# Fitting a nanobody to a carrier domain

An acidic surface interspersed with exposed hydrophobic side chains poses a chemical problem: burying nonpolar groups is favorable, but stripping water from nearby carboxylates is costly. The target here, a carrier domain-containing protein from Chromatiales (possibly just one domain of it), presents such a site.

Target sequence: MSEAADSVIFDDVRQTVISTLGLDVQSARLTADSPLLGALPELDSMGVVLLLTALEDHFDLVLSDDEIDSAWFETLGTLTLAIESRLPY

Starting nanobody: DVQLVESGGGLVQPGGSLRLSCAASGFTFSNYIMGWFRQAPGKEREFIGSIFASPSLTFYAVSEKGRFTISRDNSKNTLYLQMNSLRPEDTAVYYCAALSRDLPGLGYQYWGQGTLVTVSS

All structures and binding effects below are computed predictions, not laboratory measurements. Each step makes substitutions in the running best, initially the starting nanobody. Residues are numbered sequentially along each chain, not by an antibody scheme.

## 1. F59N

Binder F59 lies in CDR2. Its contacts are unknown, because the starting design cannot be placed reliably on the target. With asparagine there, the modelled interaction gets weaker. The placement stays uncertain, so contacts cannot explain the loss, and F59 is kept.

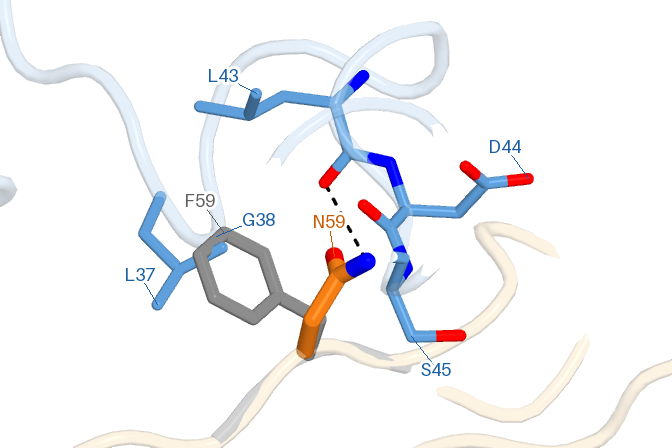
F59N near target L37, D44 and S45, with the old binder laid onto the new pose, the old side chain gray, the new one orange and target residues blue. Only one of the repeated predictions is pictured each time, with dashes for its possible hydrogen bonds; the text goes by what most predictions agree on, which may be fewer bonds.

## 2. Y32L and S50R

Binder Y32 in CDR1 and S50 in CDR2 likewise have no assignable partners. This pair weakens the modelled interaction. No trustworthy pose emerges to show why, and the start remains the running best.

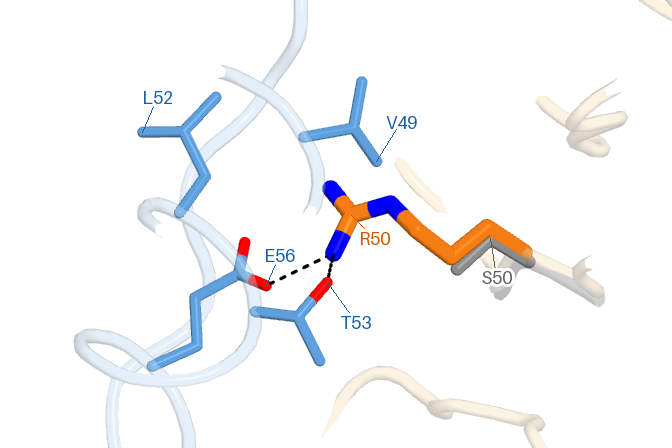
S50R near target V49, L52 and E56, with the old binder laid onto the new pose.

## 3. S54N and D102R

These substitutions replace binder S54 in CDR2 and D102 in CDR3, whose contacts are also undefined. The modelled interaction gets much stronger, and both are carried forward.

A definite pose appears: N54 hydrogen-bonds to the backbone of target I68, and R102 forms a salt bridge with target E56. Reversing a negative charge beside an acidic surface plausibly turns repulsion into attraction, though neither substitution is tested alone.

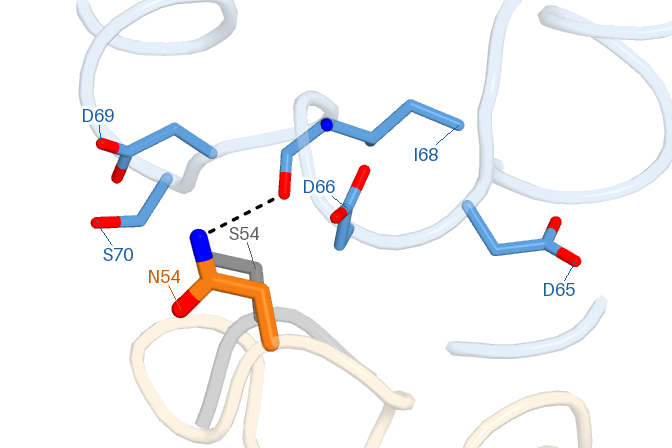
S54N beside target D66, I68 and D69.

## 4. L99F

In CDR3, binder L99 only grazes target M46. Phenylalanine makes the modelled interaction stronger and joins the running best.

F99 rests against target M46 and V49, probably covering this hydrophobic patch more fully. Other contacts shift too: binder R101 trades target I68 for L52, binder L106 reaches target L50, and binder F52 leaves target V49.

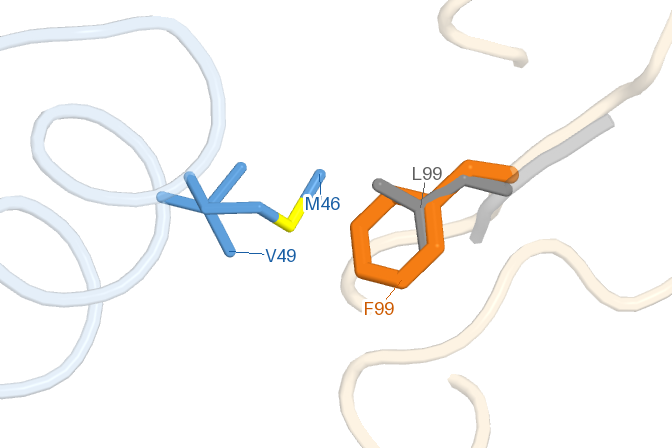
L99F beside target M46 and V49.

## 5. A53P, S100N and G107Q

Binder A53 in CDR2 sits against target D65, while S100 and G107 in CDR3 make no lasting target contact. The modelled interaction gets stronger, so all three substitutions are kept.

P53 still meets target D65, and N100 and Q107 find no steady partners. Elsewhere, binder L57 gains target F73 and binder Y108 gains target M46. Altered loop shape or stiffness may be responsible, but the credit cannot be divided.

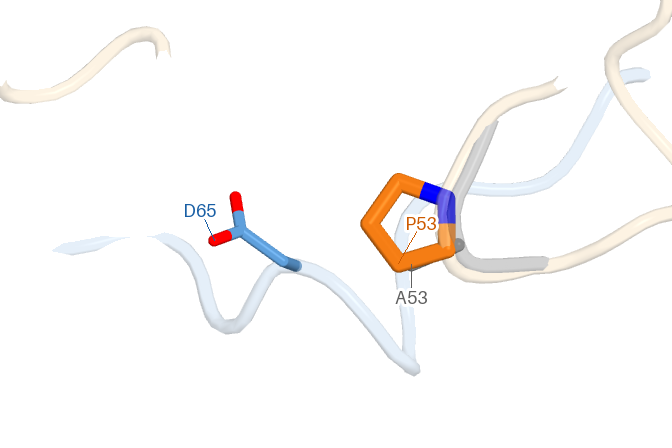
A53P beside target D65.

## 6. F59L and R101Y

Binder F59 covers target L37, D44, S45 and V48. In CDR3, R101 lies along target V49 and L52, forms salt bridges with E56 and D65, and hydrogen-bonds to the L63 backbone. Replacing both leaves the modelled interaction much weaker.

L59 loses target D44, Y101 retains only the nonpolar contacts, and binder Y108 slips off target M46. A likely cost is that tyrosine cannot supply arginine's charge, although F59L may contribute.

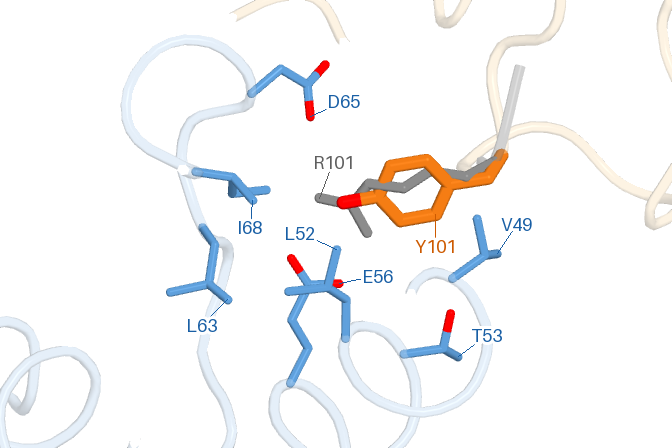
R101Y among target V49, L52, E56, L63 and D65.

## 7. N54H, L57F and R102M

In the running best, binder N54 now hydrogen-bonds to the backbone of target D66, and its CDR2 neighbor L57 touches target S70 and F73. Binder R102 engages target E56 and the L63 backbone. The modelled interaction becomes far weaker.

H54 leans on target D69, and F57 adds target L37, V48 and D69. However, M102 hardly reaches arginine's former partners, and binder S56 loses its hydrogen bond to the target S70 backbone. The extra packing apparently cannot repay the lost polar bonds.

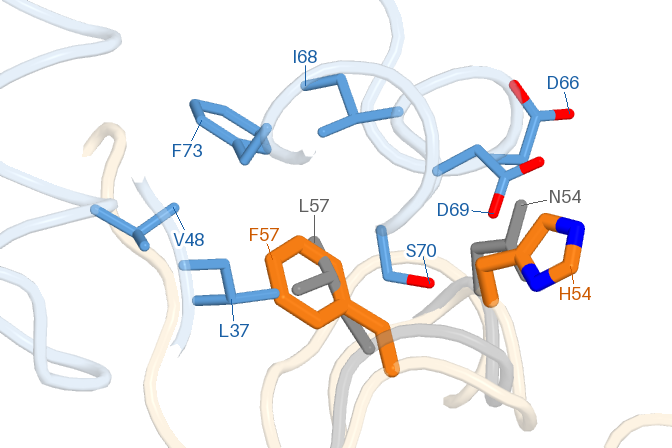
L57F and N54H near target L37, D66, D69, S70 and F73.

## 8. N54S, R101S and R102F

Binder N54 bonds to the target D66 backbone, while the arginines share target E56 and L63, and R101 also reaches target D65, V49 and L52. A much weaker modelled interaction follows, with no dependable pose. Losing both positive charges is a plausible cause, though N54S may share the blame.

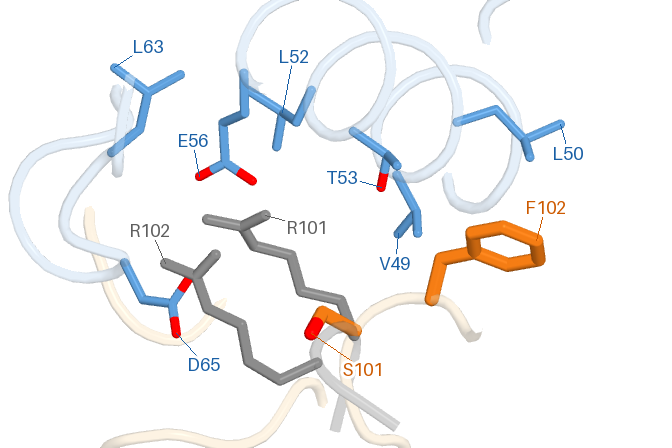
R101S and R102F near target E56, L63 and D65, with the variant laid onto the earlier pose.

## 9. R101L

This substitution isolates binder R101, which spans target V49, L52, E56, L63 and D65. The modelled interaction gets much weaker.

L101 merely brushes target V49 and D65. Binder P53 and L57 also lose target D65 and F73, respectively. Leucine seems to lack both the reach and the charge this position needs.

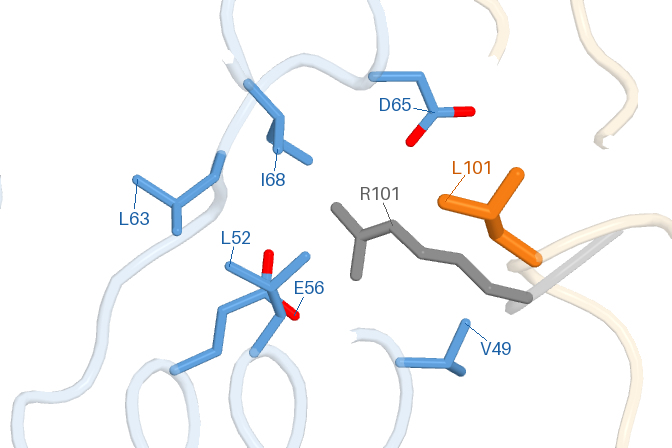
R101L among target V49, L52, E56 and D65.

## 10. R101G

Glycine removes the same binder side chain from its nonpolar and acidic partners altogether. Again the modelled interaction is far weaker, and the nanobody has no clear placement. Together with step 9, this suggests that R101 anchors the interface, although glycine may also loosen the loop.

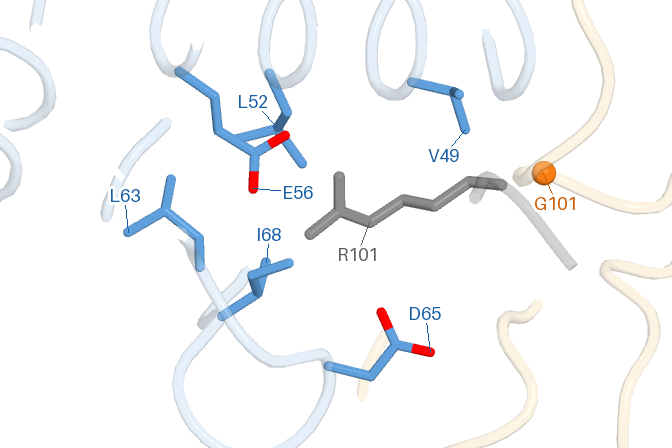
R101G among target V49, L52, E56 and D65.

## 11. F99Y and L106I

In CDR3, binder F99 contacts target M46 and V49, and binder L106 contacts target M46 and L50. The modelled interaction is essentially unchanged, and the running best stands.

Y99 keeps the ring's partners, whereas I106 holds only target M46. Binder F52 regains target V49 as binder Y108 leaves target M46. These conservative substitutions appear to preserve enough hydrophobic cover.

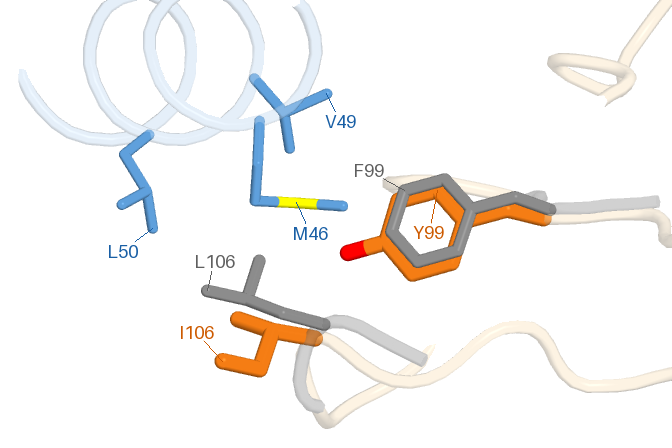
F99Y and L106I beside target M46, V49 and L50.

## 12. R101F and R102V

Both binder arginines pair with target E56 and bond to the L63 backbone, and R101 also pairs with target D65. With hydrophobic replacements, the modelled interaction weakens sharply. No reliable pose remains, consistent with these target acids needing charged partners.

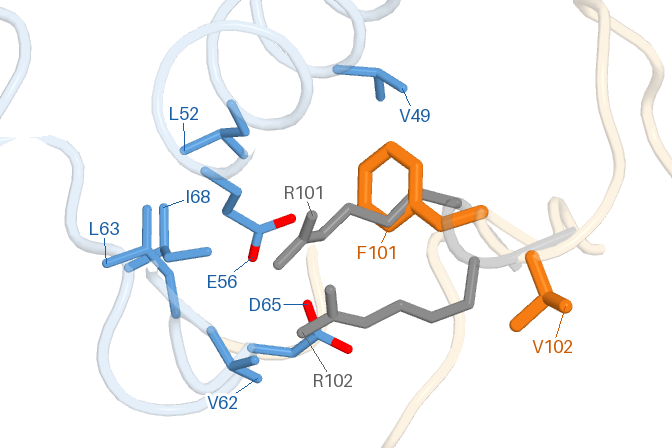
R101F and R102V near target E56, L63 and D65, with the variant laid onto the earlier pose.

## 13. F59R, F99Y and L106M

Binder F59 occupies the patch around target L37 and V48, while binder F99 and L106 together cover target M46, V49 and L50. The modelled interaction gets much weaker, and the pose becomes uncertain.

Because F99Y is tolerated in step 11, suspicion falls on the others. Arginine may be a poor substitute for a ring against nonpolar side chains, even on an acidic target, but L106M cannot be excluded.

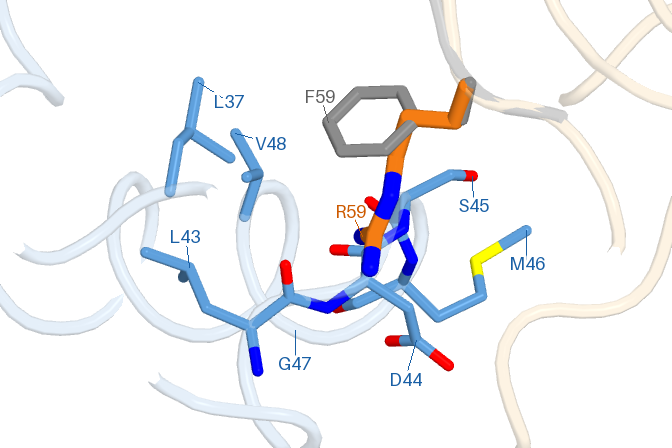
F59R near target L37, D44, S45 and V48, with the variant laid onto the earlier pose.

## 14. N31S and P53A

Binder N31 in CDR1 skims target D65, and binder P53 rests against it. The modelled interaction holds about level, so neither substitution is adopted.

S31 and A53 reproduce those contacts. Proline therefore seems dispensable, a caution against crediting it with the gain in step 5.

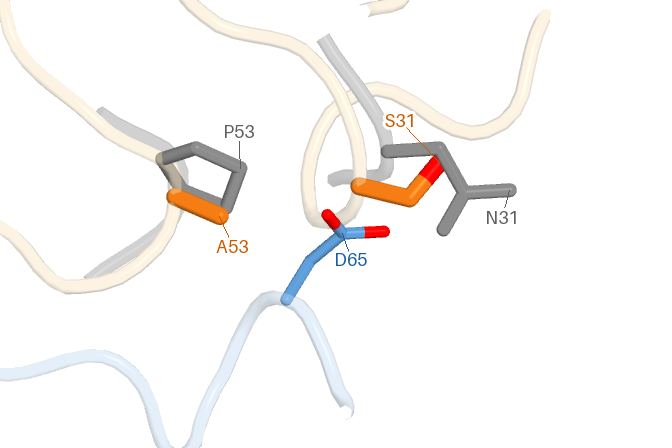
P53A and N31S beside target D65.

## 15. P55N and L106G

Binder P55 in CDR2 has no persistent target partner, whereas binder L106 lies against target M46 and L50. This pair makes the modelled interaction far weaker.

N55 remains without a partner, and G106 scarcely meets target M46. Binder L57 and Y108 lose target F73 and M46, respectively. Reduced hydrophobic cover is a likely cause, though both substitutions could also make their loops more flexible.

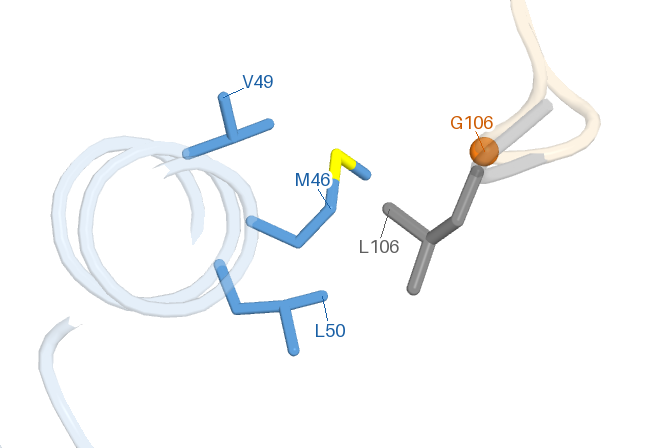
L106G beside target M46, V49 and L50.

## 16. S56G, R102G and L106F

In CDR2, binder S56 hydrogen-bonds to target D69 and the S70 backbone. Binder R102 holds target E56 and L63, and binder L106 covers target M46 and L50. The modelled interaction gets much weaker.

Neither glycine keeps a steady contact, F106 shifts to target V49, and binder F99 and Y108 both lose target M46. Missing polar bonds and disturbed packing may each contribute.

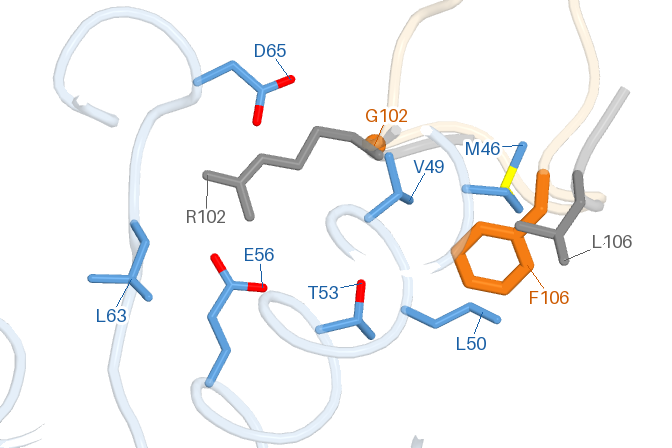
L106F and R102G near target M46, V49, L50, E56 and L63.

## What the predictions favor

The best design overall comes from step 5 and carries A53P, S54N, L99F, S100N, D102R and G107Q. Its modelled interaction is much stronger than the start's, and its interface is confidently predicted.

Final nanobody: DVQLVESGGGLVQPGGSLRLSCAASGFTFSNYIMGWFRQAPGKEREFIGSIFPNPSLTFYAVSEKGRFTISRDNSKNTLYLQMNSLRPEDTAVYYCAAFNRRLPGLQYQYWGQGTLVTVSS

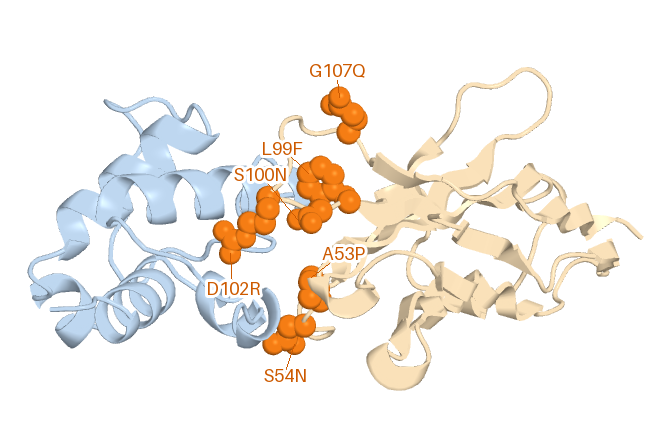
The final complex, with the target pale blue, the binder pale orange and side chains that differ from the start as orange spheres.

The predictions favor arginine at binder positions 101 and 102, facing target E56, D65 and the L63 backbone. The evidence is cleanest for R101, which is tested alone. Beside this charged anchor, target M46, V49 and L50 suit an aromatic ring at binder 99 and leucine or isoleucine at binder 106, with Y108 alongside.

In CDR2, the favored design sets F59 and F52 against target V48 and L57 against target F73. Small polar binder residues S50, N54 and S56 supply hydrogen bonds, though their individual contributions are not isolated.

The predictions argue against uncharged residues at binder 101 and 102 and against giving up the ring at 59. Less certainly, they disfavor glycine at 56 or 106, and added bulk that comes at the expense of polar bonds.